How does a binder grip a surface made largely of charged side chains, amides and exposed backbone? Such groups are already comfortable in water, so burying them pays only if they find good partners. That is the problem at this site on a response regulator receiver domain-containing protein from Algoriphagus, where a few aromatic and aliphatic residues interrupt a polar face beside the end of the chain.

The target: MKIKLLIIDDDKVSLLIAEKFLIVSGIKKIVQEILIFNKPIDALKLLFAAEDNDEMCQLWILLDINMPKISGWDFLNRVESVDLKKDVKVIMLTSSISEEDKNRAASYNSVYGYISKPLDMDKCNEIKQIILNSENGI

The starting binder, a nanobody: QVQLVESGGGLVQAEGSLRLSCLVSGDTRGSNIDGWYRQAPGKQREFVARIFLLGEKFYADSVRGRFTISKDNSKKTLYLQMGSLQPEDTAVYYCRLKNRGSYWGQGTQVTVSS

The predicted pose of the binder on its target:
Amino acid sequence: MKIKLLIIDDDKVSLLIAEKFLIVSGIKKIVQEILIFNKPIDALKLLFAAEDNDEMCQLWILLDINMPKISGWDFLNRVESVDLKKDVKVIMLTSSISEEDKNRAASYNSVYGYISKPLDMDKCNEIKQIILNSENGI
Amino acid sequence: QVQLVESGGGLVQAEGSLRLSCLVSGDTRGSNIDGWYRQAPGKQREFVARIFLLGEKFYADSVRGRFTISKDNSKKTLYLQMGSLQPEDTAVYYCRLKNRGSYWGQGTQVTVSS
């Protein structure tokens, strides 16, 4: 099983910081590739690319909510509106701490976690544990 | 293959309580039993409660404070403790197992009489 980690956030500084914290946390022992997207449309293009028999690939997405043009909610709606041929799992990584946003995120089938910014080593460890526990099952 | 069996439903008076169980069997690798949903007659299936992989619990507004979700991984069982039941809670309740897709059980009927 190959695991790719996508990080989607319109703030380039947040992307670079998240990538560096995740690398320092040792997440590359779990995921084979980290891809960063400051425009959610580019990540959607990758997800909806129909060629390729890469069905043994699991995609984990760290997803911000507040993004212009295509919000995190818009992204989730698009991912869940079609039968993707890829195994896609989402962890919200966002500055919103509202219970309303947390409960809304939990109603999406693809969402497996909700982590507030800023990222730190404890939160990176939580992300790693979510990914590992999903692989072990139950 | 994976199977989900919901149980614990029934007929109960308003303000009563029920405990639903969802037993998972079969090959559960890469799977997560994580949520309860319900469907009343003529309505869409709606979210009730969810427990994330690290144990954080979430509830629909309509059940918050009355329902409690829990999970026993050693028994491969997801639970929903329902208290202060009202006629509006009448529905078929489904548990969900998430892998690449969603697996649903057959459901268990909960009927709350006034």

Residues are numbered sequentially along each chain, not by an antibody scheme. All structures and binding effects here are computed, and none has been tested experimentally. Each trial makes one or more swaps in the template, meaning the best design so far.

Is binding enhanced by swapping the binder's Leu53 to Pro, in CDR2?

Prediction: Yes, enhanced. Leucine rests against the target's Ile130 and Ser134. Proline keeps Ile130, reaches Tyr112 and hydrogen-bonds through its backbone to the target's Asn133. Binder Asn32 and Arg96 also gain contacts, so the rigid ring may help seat the neighboring loops. Pro53 enters the template.

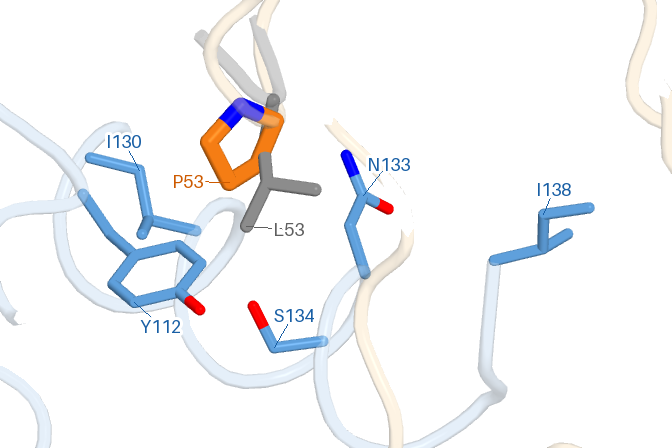
Leu53 to Pro, with the old side chain gray, the new one orange and target residues, including Tyr112, Ile130 and Asn133, blue. Only one of the repeated predictions is pictured each time, with dashes for its possible hydrogen bonds; the text counts only contacts that most of the models share.

What is the best estimate for Arg29 to Gly and Ile33 to Arg in CDR1, with Phe52 to Lys in CDR2: stronger, weaker or preserved binding?

Prediction: Much weaker, by this estimate. In the template, Phe52 covers the target's Ala106, Val111, Tyr112 and Gly113, Ile33 meets its Ile138, and Arg29 grazes its tail. The variant has no reliable pose, but putting charges on two nonpolar contacts is a plausible cost.

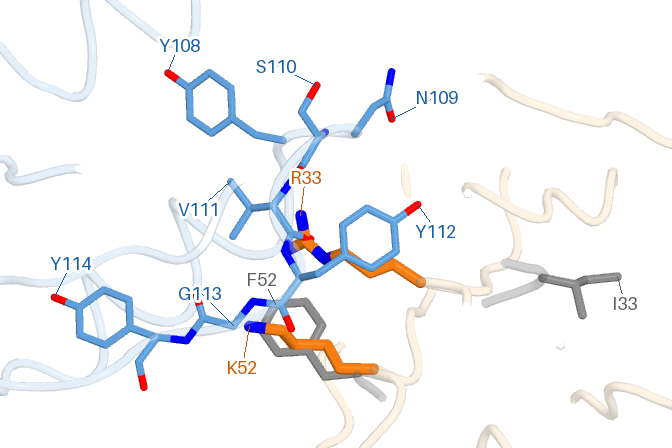
Phe52 to Lys and Ile33 to Arg, laid onto the template's pose, with target Val111, Tyr112 and Gly113.

I need a binder at least as good as the template. Does Asn32 to Arg in CDR1, with Phe52 to Asn and Lys57 to Thr in CDR2, clear that bar?

Prediction: No, it falls far short. Binder Asn32 touches the target's Tyr112 and hydrogen-bonds to its Ser134, while Lys57 has no steady partner. No convincing pose emerges. Losing the Phe52 ring is a likely cause, though the bulky arginine could contribute.

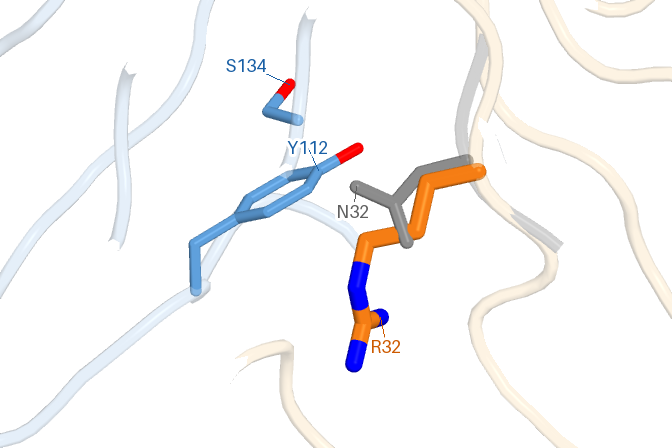
Asn32 to Arg beside target Tyr112 and Ser134.

Would Pro53 to Phe make the binder better?

Prediction: Probably not; it looks worse. This lone swap replaces the compact ring that sits against the target's Tyr112 and Ile130, and the pose becomes uncertain. Phenylalanine may be too large here, or CDR2 may miss proline's constraint.

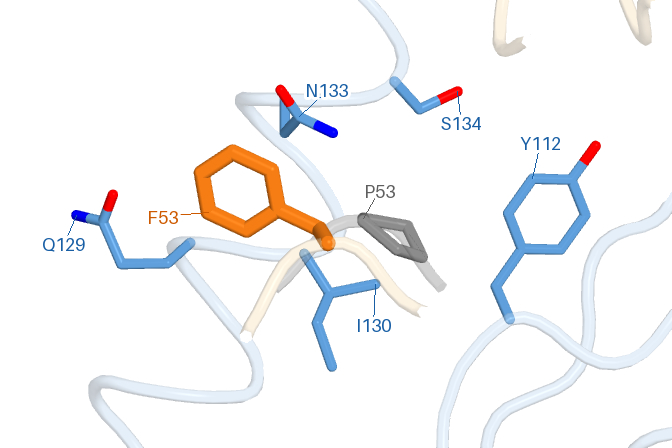
Pro53 to Phe near target Tyr112, Ile130 and Asn133.

Is binding enhanced by Arg29 to Thr, Arg50 to Tyr and Arg100 to Lys, one swap in each CDR?

Prediction: No, greatly diminished. Binder Arg50 hydrogen-bonds to the backbone of the target's Ala106, Tyr108 and Val111, a network that tyrosine's hydroxyl could hardly reproduce. Arg29 makes only glancing contact, and Arg100 leans on the target's Glu55. That makes position 50 the main suspect, although there is no dependable pose to check.

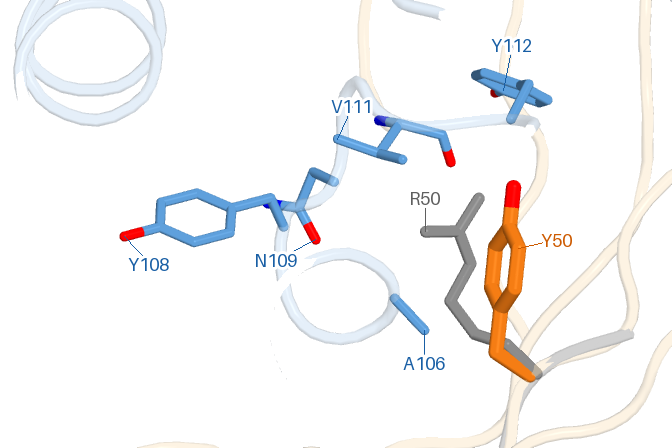
Arg50 to Tyr, laid onto the template's pose, with target Ala106, Tyr108 and Val111.

Does Pro53 to Ala, with Arg100 to Tyr and Ser102 to Gly in CDR3, strengthen, weaken or preserve binding?

Prediction: Weakens it greatly, by this estimate. The swaps remove the proline ring and a positive charge beside the target's Glu55; binder Ser102 has no steady contact to lose. Alanine and glycine may loosen both loops, but the variant cannot be placed with confidence.

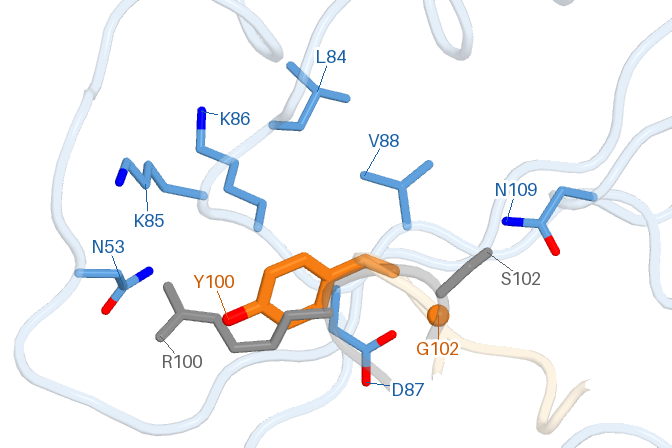
Arg100 to Tyr and Ser102 to Gly, with target Lys85, Asp87 and Asn109.

Does a variant with Asn32 to Leu, Phe52 to Met and Leu54 to Arg at least match the template?

Prediction: No, it falls short. In CDR2, Leu54 lies along the target helix at Glu126, Gln129 and Ile130. Arginine could in principle pair with that glutamate, but no trustworthy pose supports this. Methionine lacks phenylalanine's flat face, and leucine cannot make Asn32's side-chain hydrogen bond, so any of the swaps could be responsible.

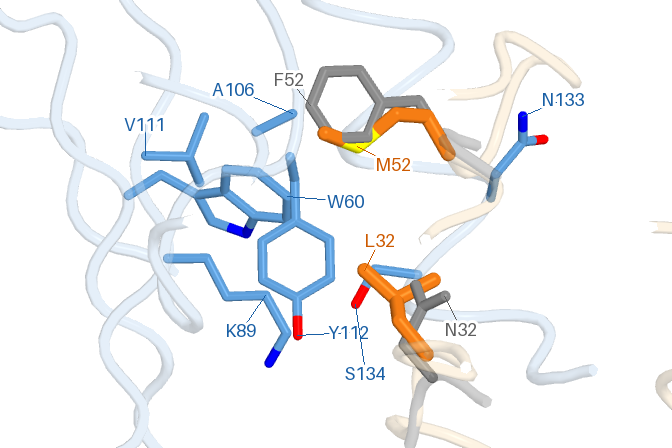
Phe52 to Met and Asn32 to Leu, with target Ala106, Val111, Tyr112 and Ser134.

Would Thr28 to Arg in CDR1, with Arg50 to Gln and Arg100 to Leu, improve the binder?

Prediction: Probably not; it looks far worse. Thr28 only brushes the target's Gly137 and Ile138, whereas Arg50 is firmly engaged with target backbone and Arg100 meets the target's Glu55. The new pose is unresolved. Glutamine can donate hydrogen bonds, but may lack the reach and charge to stand in for Arg50.

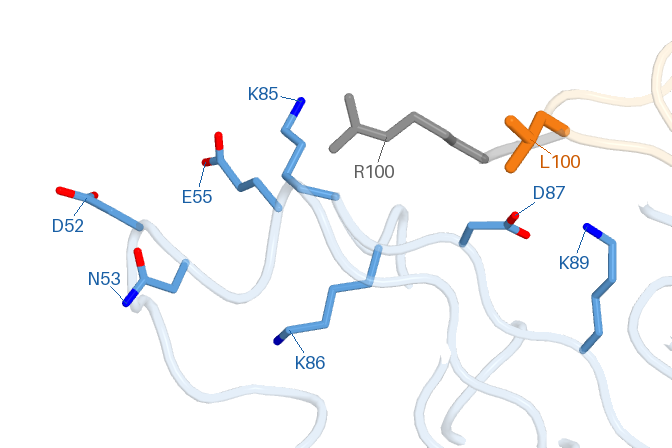
Arg100 to Leu near target Glu55, Asp87 and Lys89.

Is binding enhanced by Asn32 to Gln, together with Arg96 to Lys and Lys98 to Asn in CDR3?

Prediction: Yes, enhanced. The longer Gln32 keeps the contacts with the target's Tyr112 and Ser134 and reaches its Lys89. Asn98 hydrogen-bonds to that same tyrosine, where lysine simply rested against it, and binder Gly30 trades its backbone bond with the target's Glu135 for one with Ser134. Lys96, however, gives up arginine's hydrogen bonds to the target's Asn109. The gains seem to outweigh the losses, and all three swaps join the template.

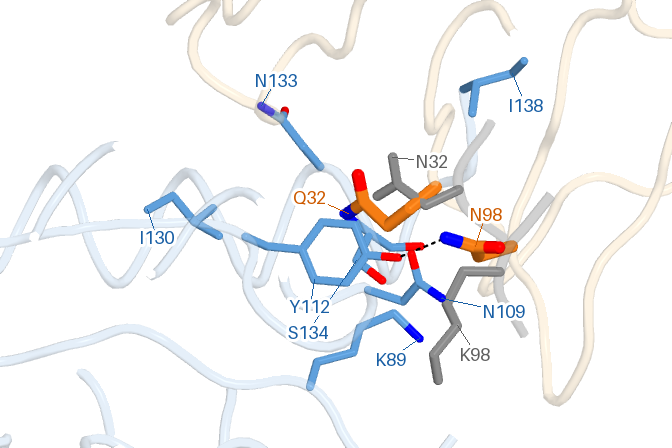
Asn32 to Gln and Lys98 to Asn, with target Lys89, Asn109, Tyr112 and Ser134.

What is the best estimate for Lys96 to Arg, Asn99 to Gly and Arg100 to Lys, all in CDR3: stronger, weaker or preserved binding?

Prediction: Much stronger, by this estimate. The restored Arg96 hydrogen-bonds to the target's Asn109 again. Gly99 skims the target's Lys89 and Tyr112, where asparagine had no steady contact, and Lys100 rests on its Asp87 as arginine did.

In CDR1, Gln32 leaves the target's Lys89 and Tyr112 to bond with the backbone of Asn133 and Gly137, while Thr28 bonds to the target backbone at Ile138. Glycine may let the binder settle differently, but the credit cannot be divided. All three swaps carry forward.

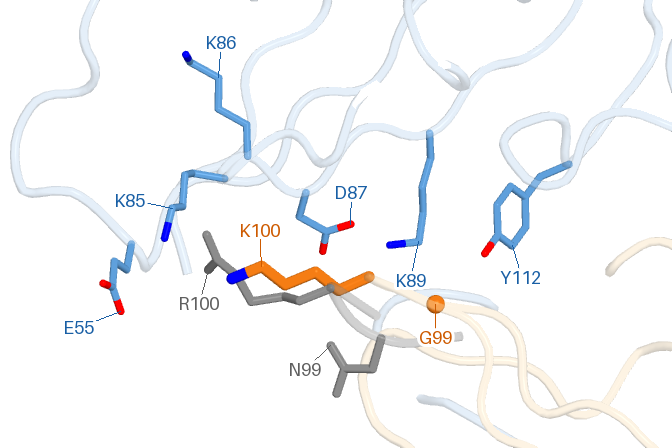
Arg100 to Lys and Asn99 to Gly, with target Asp87, Lys89 and Tyr112.

With the template as the bar, does Arg29 to Asp clear it?

Prediction: No, it falls far short. Arg29 only grazes the target from Ser134 to Gly137, and aspartate makes no steady contact. Yet its binder neighbors suffer: Thr28 loses its hydrogen bond to the target's Ile138, and Gly30 those to Lys89 and Ser134. Repulsion from the target's Glu135, or a change in loop shape, may unseat CDR1. A light contact does not make a position free to change.

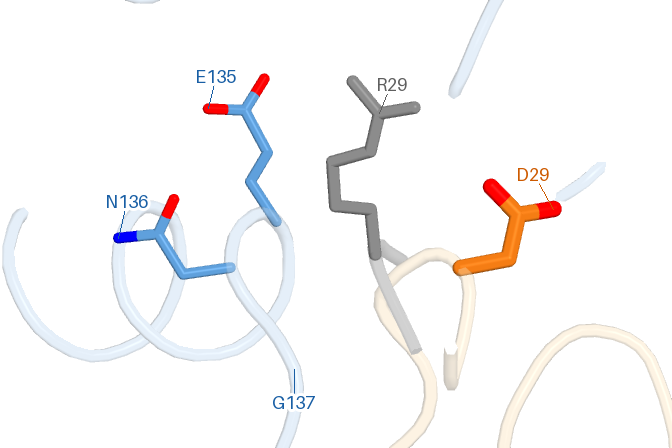
Arg29 to Asp beside target Glu135, Asn136 and Gly137.

Would Thr28 to Tyr, Arg50 to Ile and Glu56 to Val make the binder better?

Prediction: Probably not; it looks far worse. Each swap replaces a polar partner: Thr28 bonds to the target's tail, Arg50 to target backbone between Ala106 and Val111, and Glu56, in CDR2, forms a salt bridge with the target's Lys102. There is no reliable new pose, but isoleucine and valine side chains can supply none of that chemistry.

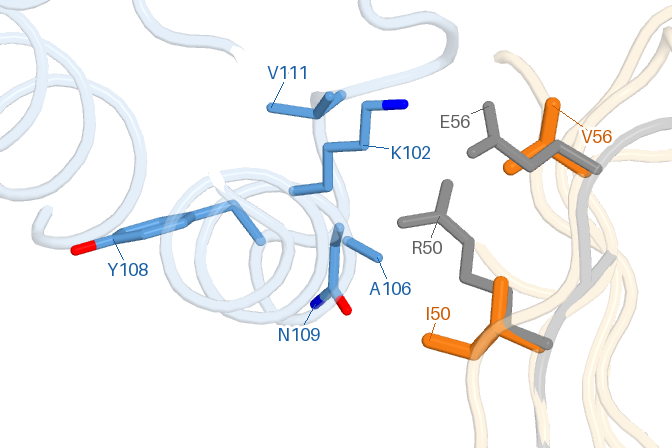
Arg50 to Ile and Glu56 to Val, laid onto the template's pose, with target Lys102, Ala106 and Asn109.

Is binding enhanced by Gln32 to Pro, Phe58 to Asn and Gly99 to Leu, spread across the three CDRs?

Prediction: No, greatly diminished. Pro32 loses glutamine's bonds to the target backbone, and Leu99 finds no steady partner. Where Phe58 spans the target's Lys102, Asn103 and Ala106, asparagine reaches only the alanine. Binder Thr28 and Gly30 also lose hydrogen bonds, and new contacts from framework Tyr37 and Phe47 apparently cannot compensate.

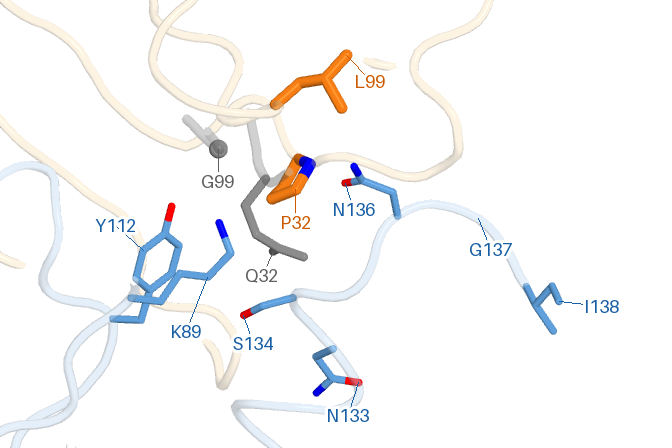
Gln32 to Pro and Gly99 to Leu, with target Lys89, Tyr112, Asn133 and Gly137.

Does Phe58 to Tyr alone strengthen, weaken or preserve binding?

Prediction: Weakens, by this estimate. Both rings lie against the target's Lys102, Asn103 and Ala106, so those contacts do not explain the drop. The salt bridge from binder Glu56 to that lysine disappears, however, suggesting that the added hydroxyl disturbs the pair.

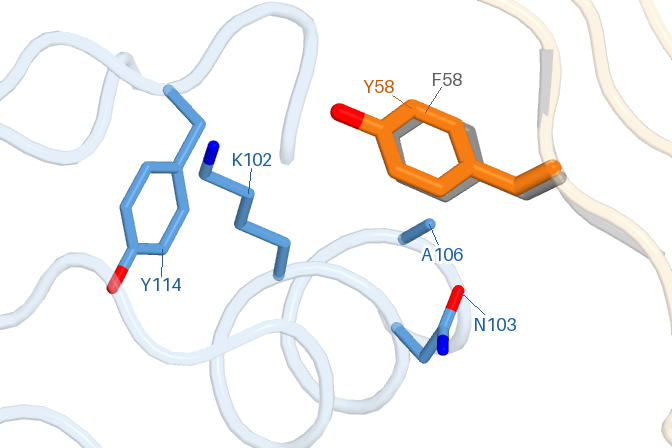
Phe58 to Tyr, with target Lys102, Asn103, Ala106 and Tyr114.

Is a variant with Ile33 to Leu, Phe52 to Tyr and Phe58 to Ile at least as good as the template?

Prediction: No, it falls short. Tyr52 covers the same patch as phenylalanine, but Leu33 only brushes the target's Ile138, and Ile58 no longer reaches its Lys102. The binder's Glu56 salt bridge goes too, along with hydrogen bonds from Gly30 to target Lys89 and from Arg50 to target Asn109. Shape seems to matter even when the chemistry is similar.

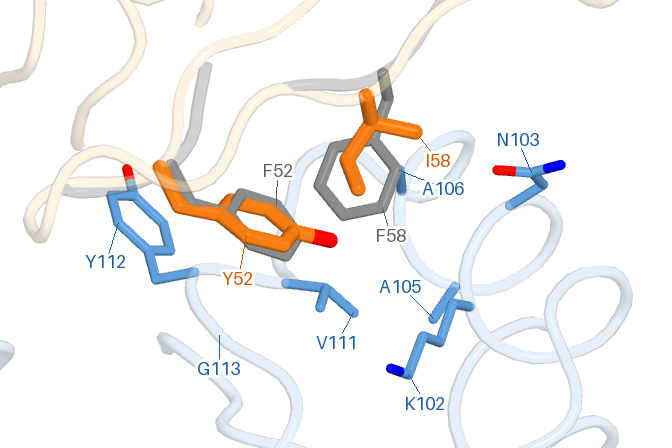
Phe52 to Tyr and Phe58 to Ile, with target Lys102, Ala106, Val111 and Tyr112.

The best design overall comes from the tenth trial and is predicted to bind far better than the start. It carries Asn32 to Gln, Leu53 to Pro, Lys98 to Asn, Asn99 to Gly and Arg100 to Lys.

Its sequence: QVQLVESGGGLVQAEGSLRLSCLVSGDTRGSQIDGWYRQAPGKQREFVARIFPLGEKFYADSVRGRFTISKDNSKKTLYLQMGSLQPEDTAVYYCRLNGKGSYWGQGTQVTVSS

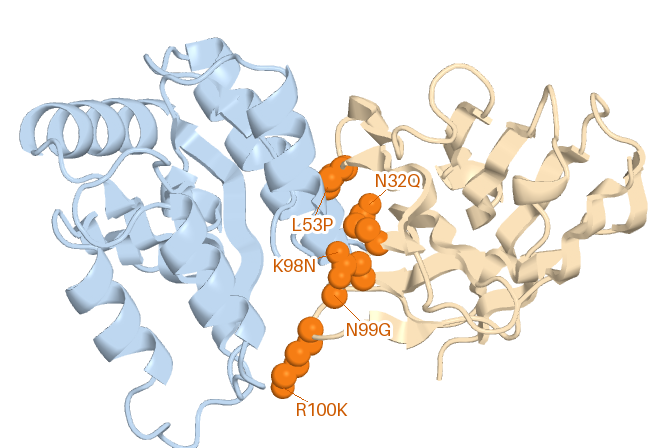
The final complex, with the target pale blue, the binder pale orange and side chains that differ from the start as orange spheres.

The predictions favor a binder that covers this target's nonpolar patches and offers hydrogen bonds to its backbone. In CDR2, that means arginine at 50 for the backbone, an aromatic ring at 52, proline at 53, leucine at 54, and phenylalanine at 58 alongside the Glu56 salt bridge. In CDR1, they favor Thr28, Gly30, Ser31 and Gln32 bonding to the target's tail, with Ile33 against its last residue. In CDR3, they favor Arg96 and Asn98 as partners for the target's Asn109 and Tyr112, glycine at 99, and a positive side chain at 100 near the target's Asp87.

Many of these preferences rest on modeled contacts and grouped swaps. The clearest things to avoid, each tried alone, are aspartate at binder position 29, phenylalanine at 53 and tyrosine at 58. Replacing Arg50 or Phe52 also looks risky, since every variant that does so is predicted to bind less well.